Client: The site on ThiS, a sulfur carrier protein from Buchnera aphidicola, mixes greasy side chains with polar and charged ones. How can an antibody Fv cover the first kind while giving the others partners?

The target is: MIKIWVNDSQIKLNIPYSISNLIDTLKLDINGIAFAVNSTVISDSNWINNFLKDGDKIVVFHAINGG

The starting Fv is: VH: QVQLPESGPRLVKPSETLSLTCSVSGESISSHRFDWTWIRQHPGKGLEWIGNIAHNGSANYSPSLKTRLTISIDTSKNQFYLRLNSATAADTAVYYCARWGETVLGRLRVIYLMDVWGQGTTVTVSS VL: DIVMTQSPLSLPVTPGEPASISCRSSQSLQTENGENDLDWYLQKPGQSPQLLIYLDSHRHSGVPDRFSGSGSGTYFTLKISRVEAEDVGVYYCMQDSELPLTFGQGTKVEIK

Folding the sequences together gives this model.
């Protein structure tokens, strides 16, 4: 098990666990969201390959689509 | 309905390998949302966690059994397995498989619950 | 390893009366969120264990509201407000704060 933070809340997870797994579990609408792991924004092409590690700090935030 | 029937020989001779299969039906064993778990219950005693395995084959083992224990998974058969080498009478127990599955709590919260259990299979280690 | 100690180990009850089971952990089960990583299971005679309570105080789906859990850090209580005949069996606490997962010894609840 690993312990990570998503915004201000700690979560325990069983590994392996990617950002794509988190999106699927939480049923997030991927339109207009972005992820940062330890202050580094992770591009959506890398969500499936970005596996979380103990102590990771995840920030989920909304990005505005350009017109 | 998710079901987790356990199967394998009910009698094992001392020093031989105890081998069990858990056949998962009603959902895919390849989901990241679940860890697949072995738990046993000795005669007249309580429950003991043996270990678990994720869909990618990553496993955790009870420290007391680790040197004799292998848990494996075959996602194409939707099954996971227990092998316990060098069996002794102390390994006589009812063996359960169980799902340690994700539950979402509110926004952005995930916990794991052992919410689905097999019916259990009794294994006796005796000459 | 976190040692889980239950009391009592045997609890004869009269239907309609309350019952209380305690569980103590050798170290705190409290998370950074202020919750307790303590679950309760019931194993009815001849059946597999079933989840009753998670995170110390949350009832699992389908569990009657006569079951309640509470606790603090290292000491936890499961209460049945009015015992029914279907509540007989062995109750286990379990911690999932860290591996290995560990259970209490069980409390056998039976009708006297």
């Amino acid at each position: 098990m690993i312990k990570i933070w998503v915004n201000d809340s700690q979560i325990k997870l069983n590994i392996p666990y990617s950002i794509s797994n988190l999106i699927d579990t939480l049923k997030l609408d991927i339109n207009g969201i972005a992820f940062a792991v330890n202050s580094t924004v992770i591009s959506d092409s890398n969500w499936i390959n970005n596996f979380l590690k103990d102590g990771d700090k995840i920030v989920v935030f909304h990005a505005i689509n350009g017109g | 309905q998710v079901q987790l029937p356990e199967s394998g020989p009910r009698l094992v001779k001392p020093s031989e390998t105890l081998s069990l299969t858990c056949s998962v039906s009603g959902e895919s064993i390849s989901s990241h949302r679940f860890d697949w778990t072995w738990i046993r219950q000795h005669p007249g005693k309580g429950l003991e966690w043996i270990g678990n395995i994720a869909h990618n084959g990553s496993a955790n083992y009870s420290p007391s059994l680790k040197t004799r224990l292998t848990i494996s998974i075959d996602t194409s058969k939707n099954q996971f397995y227990l092998r316990l080498n060098s069996a002794t009478a102390a390994d006589t127990a009812v063996y359960y498989c169980a799902r340690w599955g994700e539950t979402v709590l509110g926004r952005l919260r995930v916990i794991y619950l052992m919410d689905v259990w097999g019916q259990g299979t009794t294994v006796t280690v005796s000459s | 390893d976190i040692v889980m100690t239950q009391s009592p180990l045997s609890l004869p009850v009269t239907p309609g009366e309350p019952a209380s089971i305690s569980c103590r952990s050798s170290q705190s089960l409290q998370t950074e969120n202020g919750e307790n990583d303590l679950d309760w299971y019931l194993q009815k005679p001849g059946q597999s264990p079933q989840l009753l309570i998670y995170l110390d105080s949350h009832r699992h789906s389908g569990v009657p509201d006569r079951f309640s859990g509470s606790g603090s850090g290292t000491y936890f209580t499961l209460k049945i407000s009015r015992v029914e005949a279907e509540d007989v069996g062995v109750y286990y606490c379990m911690q999932d704060s860290e591996l290995p997962l560990t259970f209490g010894q069980g409390t056998k609840v039976e009708i006297k």

Consultant: Every structure and outcome here comes from computation, and none from measurement. Numbering is sequential along each chain. Binder residues are marked heavy or light, and all others are the target's. Each design is compared with the template, the best so far.

Client: What does heavy tryptophan 100 to tyrosine do?

Consultant: The design is inferior by the score. Tryptophan rests against target Met1 and Asn14, while tyrosine reaches only Met1, so the smaller ring probably covers too little.

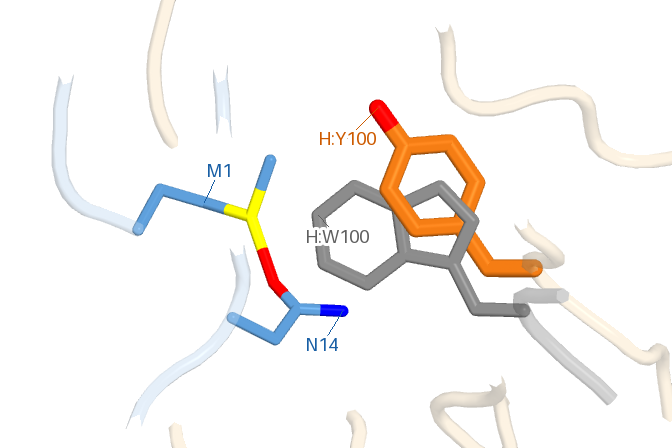
Heavy tryptophan 100 to tyrosine, with the old side chain gray, the new one orange, and target Met1 and Asn14 blue. These views use one predicted model apiece and draw its polar contacts as dashes; the description keeps to bonds found in a majority of the models.

Client: And heavy alanine 54 to histidine, heavy tyrosine 112 to alanine and light leucine 99 to lysine?

Consultant: By the score, that is inferior. No reliable pose emerges, so the cause is uncertain. In the template, heavy Tyr112 lies against Leu13 and Asn14, which alanine could hardly reproduce.

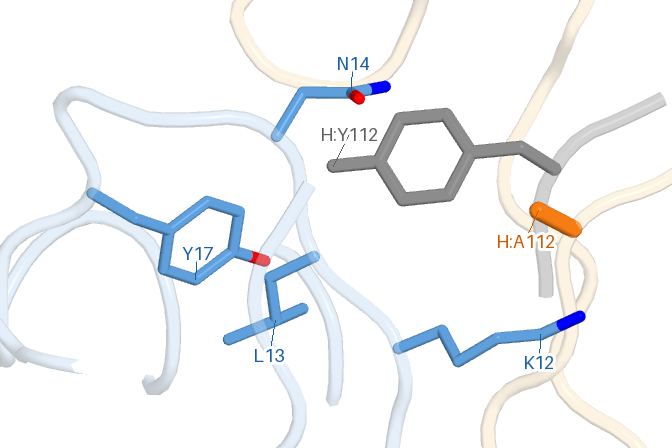
Heavy tyrosine 112 to alanine, with target Lys12, Leu13, Asn14 and Tyr17.

Client: What about heavy histidine 32 to glutamine, heavy valine 110 to phenylalanine and light aspartate 37 to histidine?

Consultant: Far inferior by the score, with no dependable placement on the target. The mutations endanger heavy His32's hydrogen bonds, heavy Val110's hydrophobic fit and light Asp37's salt bridge to Lys12, but their effects cannot be separated.

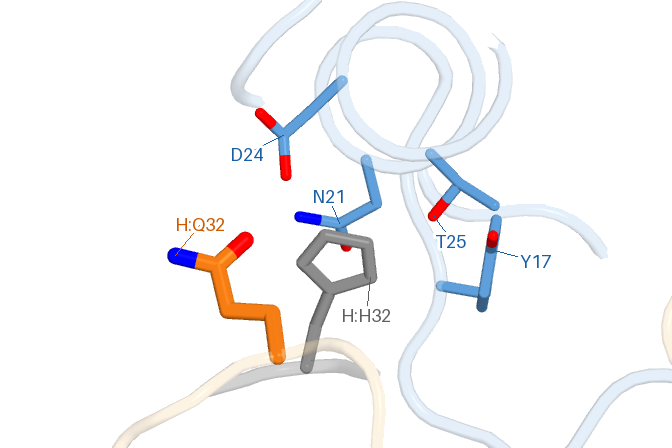
Heavy histidine 32 to glutamine, laid onto the template's pose, with target Tyr17, Asn21, Asp24 and Thr25.

Client: How about heavy valine 110 to isoleucine, heavy tyrosine 112 to leucine and light serine 97 to glutamate?

Consultant: This design is superior by the score and becomes the template. Heavy Ile110 keeps Leu13, Thr25 and Leu26 and adds Ile11. Heavy Leu112 sits against Lys12 and Leu13, giving up tyrosine's hydrogen bond to the Asn14 backbone. Light Glu97 forms a salt bridge with Lys3, where serine only grazed the target. Extra hydrophobic contact and charge pairing may both help.

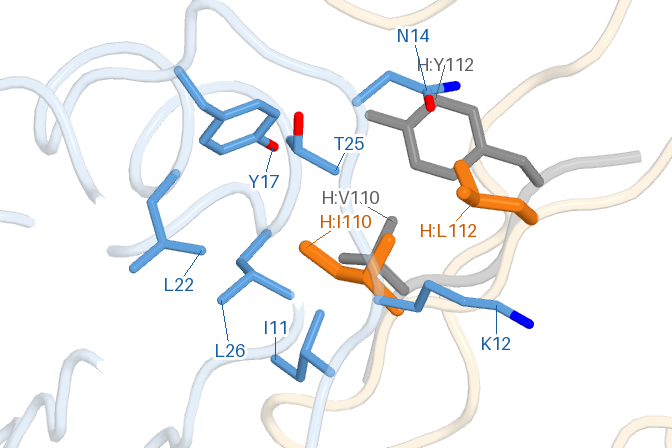
Heavy valine 110 to isoleucine and tyrosine 112 to leucine, with target Ile11, Lys12, Asn14, Thr25 and Leu26.

Client: And heavy leucine 112 to isoleucine, light asparagine 33 to leucine and light leucine 99 to isoleucine?

Consultant: The score rates it far inferior. Without a trustworthy pose the reason is unclear, though leucine's side chain cannot replace light Asn33's hydrogen bond to the Gln10 backbone.

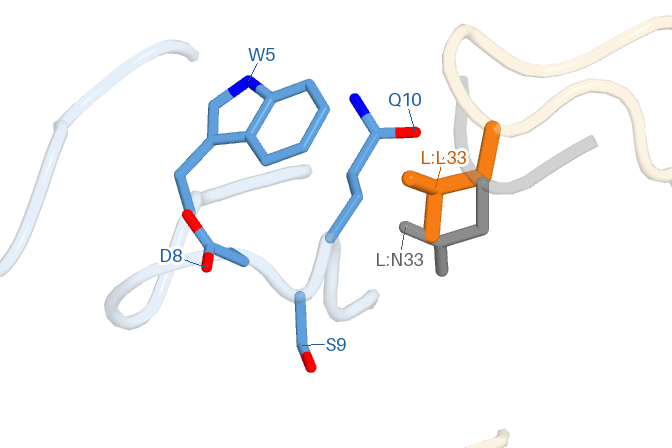
Light asparagine 33 to leucine, with target Trp5, Asp8, Ser9 and Gln10.

Client: What does heavy leucine 112 to serine do alone?

Consultant: It is inferior by the score. Serine only brushes Lys12 and leaves Leu13, while heavy Ile110 also loses Leu13 and heavy Leu108 loses Val6. Nonpolar bulk here seems to help seat the CDR-H3 loop.

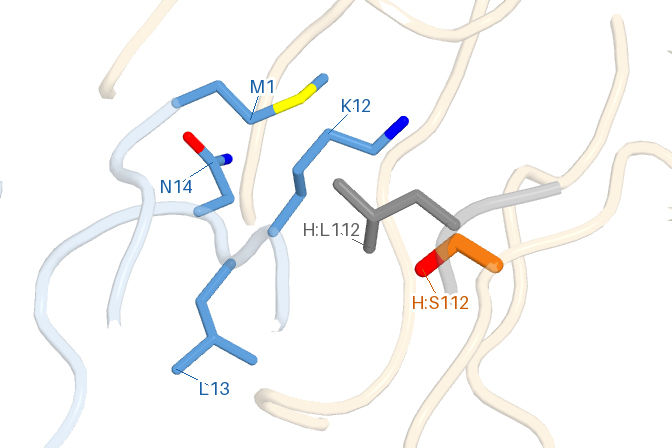
Heavy leucine 112 to serine, with target Met1, Lys12, Leu13 and Asn14.

Client: And heavy leucine 112 to valine, light glutamate 32 to phenylalanine and light glutamate 98 to lysine?

Consultant: That combination is far inferior by the score. Valine and phenylalanine keep their predecessors' packing partners, and lysine finds no stable contact. Light-chain backbone hydrogen bonds to Gln10 and Lys12 disappear, but the heavy chain gains others, so the contacts explain the large drop poorly.

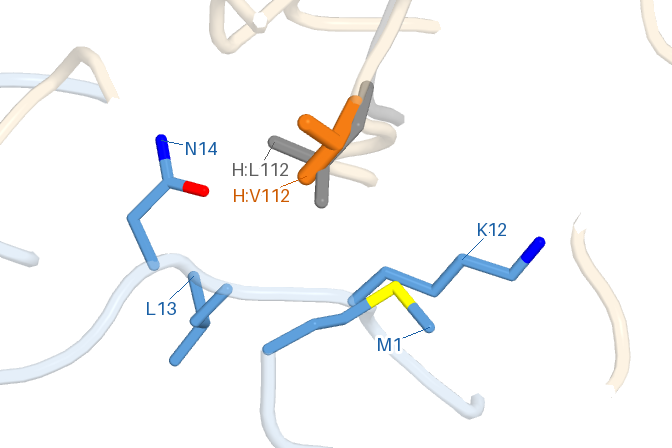
Heavy leucine 112 to valine, with target Met1, Lys12, Leu13 and Asn14.

Client: What about heavy aspartate 35 to serine, heavy histidine 55 to arginine and heavy leucine 108 to phenylalanine?

Consultant: Superior by the score, so all three enter the template. Heavy Phe108 extends beyond leucine's Val6 contact to Leu26, Leu28 and Val60, a greasy patch suited to a broad ring. Heavy Ser35 adds a hydrogen bond to Asn14. Heavy Arg55 bonds to Asn21 and the backbone of Pro16, a residue histidine scarcely reached. No single mutation can claim the gain.

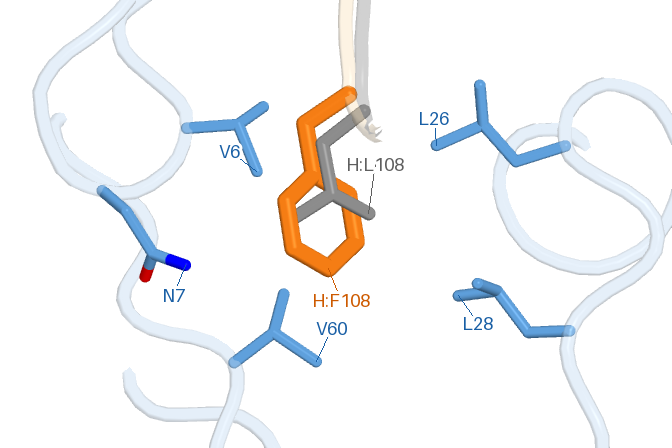
Heavy leucine 108 to phenylalanine, with target Val6, Leu26, Leu28 and Val60.

Client: How does heavy histidine 32 to tyrosine fare?

Consultant: It is superior by the score and is carried forward. Tyrosine keeps the packing against Tyr17 and Asn21 and the hydrogen bonds to Thr25 and the Asn21 backbone. It trades a bond to the Asn21 side chain for one to Asp24. That charged partner may outweigh the losses, which include heavy Arg55's bond to Asn21.

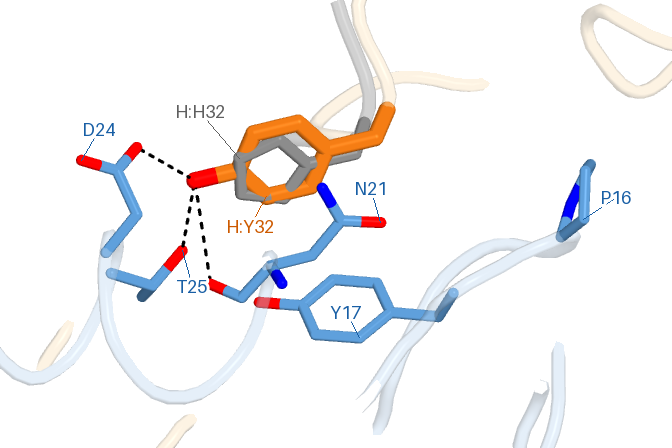
Heavy histidine 32 to tyrosine, with target Tyr17, Asn21, Asp24 and Thr25.

Client: And heavy serine 35 to tyrosine, heavy glutamate 102 to phenylalanine and heavy leucine 112 to threonine?

Consultant: By the score it is far inferior, and no convincing complex is predicted. Large rings may disrupt the hydrogen bonds to Asn14, Tyr17 and Thr25, while threonine offers less nonpolar surface.

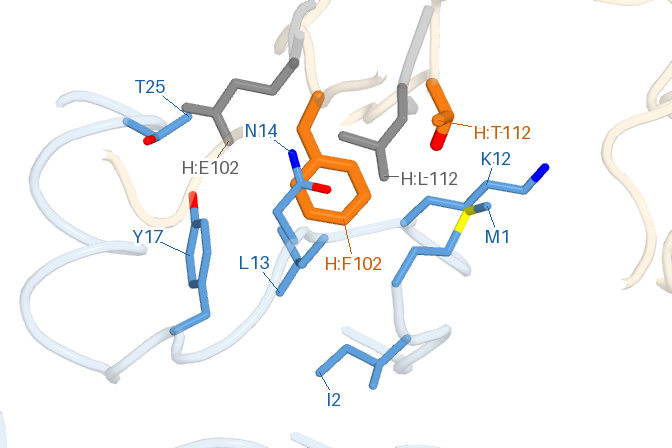
Heavy glutamate 102 to phenylalanine and leucine 112 to threonine, laid onto the template's pose, with target Leu13, Asn14, Tyr17 and Thr25.

Client: What about heavy glutamate 102 to lysine?

Consultant: The charge reversal is far inferior by the score. Glutamate hydrogen-bonds to Tyr17 and Thr25, whereas lysine bonds to Asn14, and heavy Arg33, Ser35 and Arg55 lose their own bonds. The two target hydroxyls probably want an acceptor, which lysine's side chain lacks.

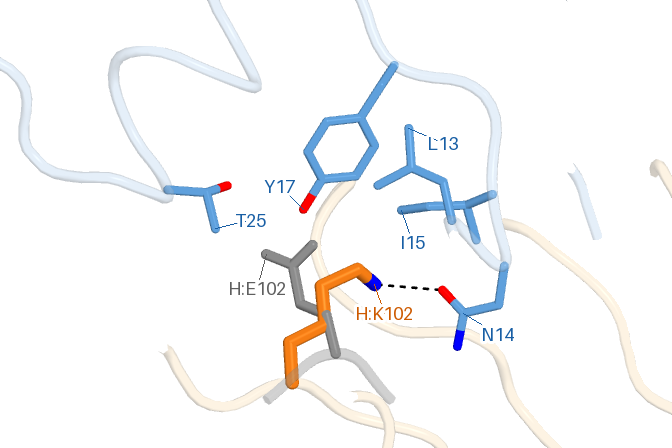
Heavy glutamate 102 to lysine, with target Asn14, Tyr17 and Thr25.

Client: And heavy tyrosine 32 to glutamine?

Consultant: This is far inferior by the score. Glutamine still meets Tyr17 and Asn21 but drops the bonds to Asp24 and Thr25, and heavy Arg55 and Asn56 leave Pro16. A rigid polar ring may hold this region in register.

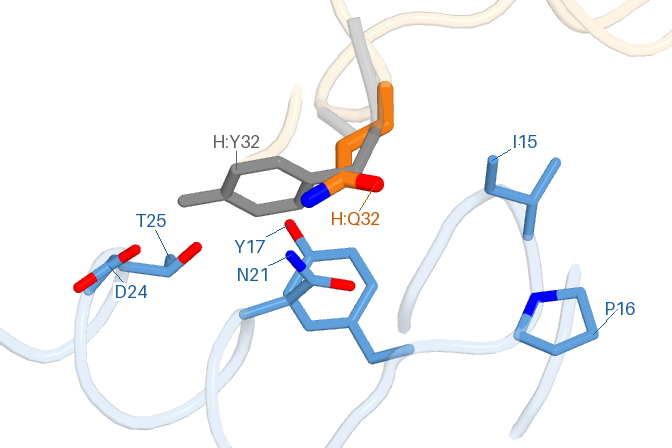
Heavy tyrosine 32 to glutamine, with target Pro16, Tyr17, Asn21, Asp24 and Thr25.

Client: What does heavy arginine 109 to glutamine do?

Consultant: The score is about level, and the template stays. Contact with Ser9 gives way to glancing touches on Ile11 and Leu26, suggesting that arginine contributes little.

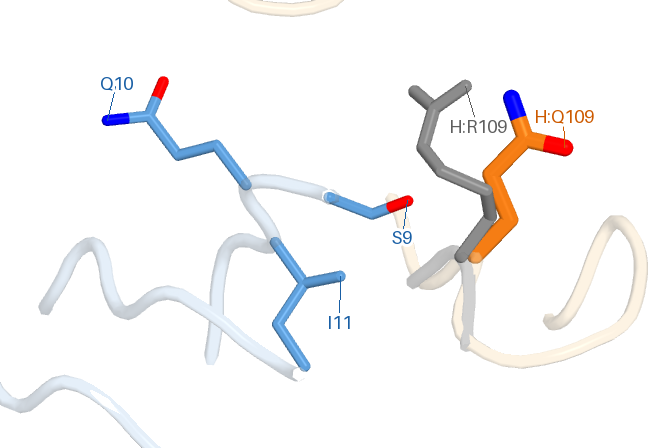
Heavy arginine 109 to glutamine, with target Ser9, Gln10 and Ile11.

Client: And heavy phenylalanine 34 to asparagine?

Consultant: It is comparable by the score and is not kept. Either residue merely skims Asn14, which probably explains the indifference.

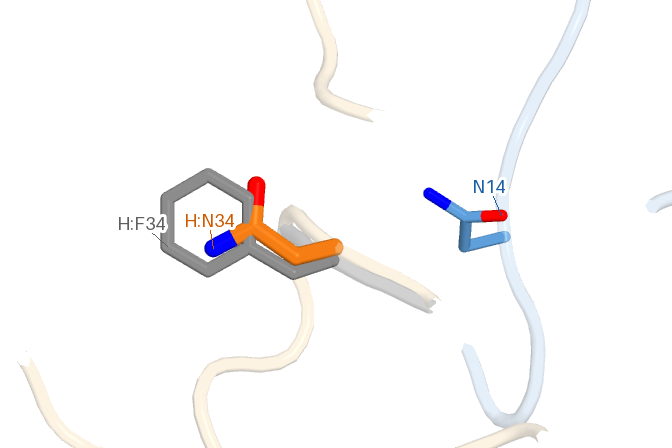
Heavy phenylalanine 34 to asparagine, with target Asn14.

Client: How about heavy tyrosine 32 to serine, heavy isoleucine 110 to tyrosine and light asparagine 33 to serine?

Consultant: Far inferior by the score, with the pose unresolved. The serines may be too short for the old hydrogen bonds, and tyrosine may crowd the space among Ile11, Leu13 and Leu26.

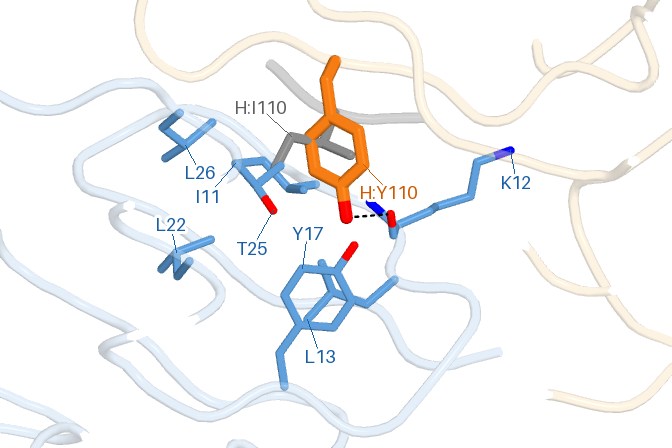
Heavy isoleucine 110 to tyrosine, with target Ile11, Leu13, Thr25 and Leu26.

Client: And heavy asparagine 56 to glutamine, heavy phenylalanine 108 to arginine and heavy isoleucine 110 to leucine?

Consultant: The design comes out far inferior by the score. Heavy Gln56 loses Pro16, heavy Arg108 retains only Val60, and heavy Leu110 loses Leu13 and the backbone pairing with Lys12. A charge on the greasy patch is plausibly costly, though any of the three could matter.

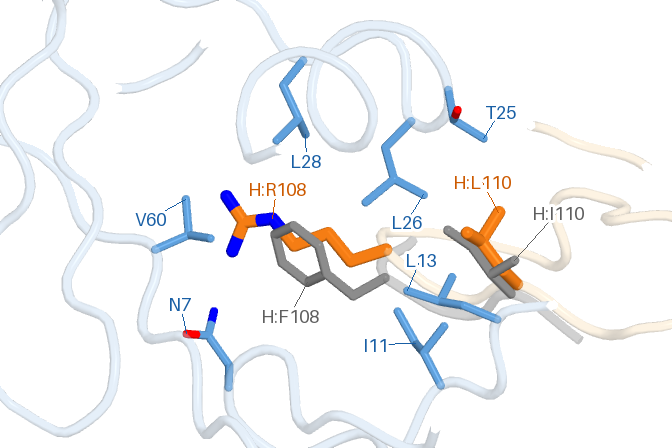
Heavy isoleucine 110 to leucine and phenylalanine 108 to arginine, with target Ile11, Leu13, Leu26, Leu28 and Val60.

Client: Which design is best overall?

Consultant: The template carrying heavy Tyr32, Ser35, Arg55, Phe108, Ile110 and Leu112, plus light Glu97. It is far superior to the start by the score, with a confidently predicted interface.

Its sequence is: VH: QVQLPESGPRLVKPSETLSLTCSVSGESISSYRFSWTWIRQHPGKGLEWIGNIARNGSANYSPSLKTRLTISIDTSKNQFYLRLNSATAADTAVYYCARWGETVLGRFRIILLMDVWGQGTTVTVSS VL: DIVMTQSPLSLPVTPGEPASISCRSSQSLQTENGENDLDWYLQKPGQSPQLLIYLDSHRHSGVPDRFSGSGSGTYFTLKISRVEAEDVGVYYCMQDEELPLTFGQGTKVEIK

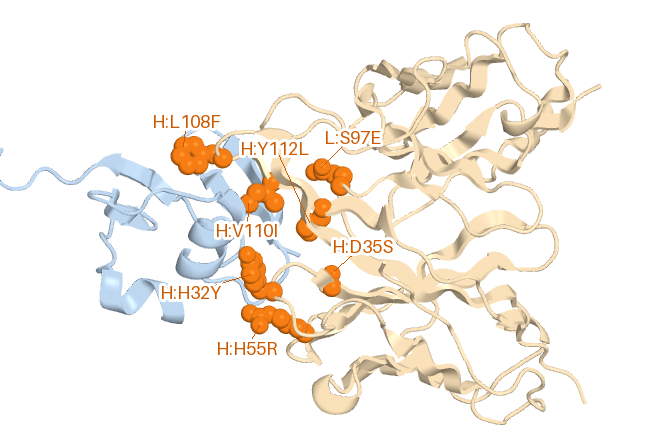
The whole final complex, with the target pale blue, the binder pale orange, and side chains that differ from the start as orange spheres.

Client: So what does this target want from a binder?

Consultant: The predictions favor a hydrophobic CDR-H3 surface: phenylalanine at heavy 108 over Val6, Leu26, Leu28 and Val60, isoleucine at heavy 110 against Ile11 and Leu13, and leucine at heavy 112 beside Lys12 and Leu13. These arrive in combinations, so their individual shares are uncertain.

Single mutations support a hydrogen-bonding ring at heavy 32, preferably tyrosine, and an acceptor such as glutamate at heavy 102. The favored design also has a small hydroxyl at heavy 35 for Asn14, a long donor at heavy 55 for the Pro16 backbone, and an amide at light 33 for the Gln10 backbone. Light Asp37 and Asp96 pair with Lys12, and light Glu97 with Lys3.

Heavy 34 and 109 appear tolerant. The predictions argue against tyrosine at heavy 100, lysine at heavy 102, serine at heavy 112 and losing the ring at heavy 32. More tentatively, they disfavor aromatics at heavy 110 and a positive charge at heavy 108.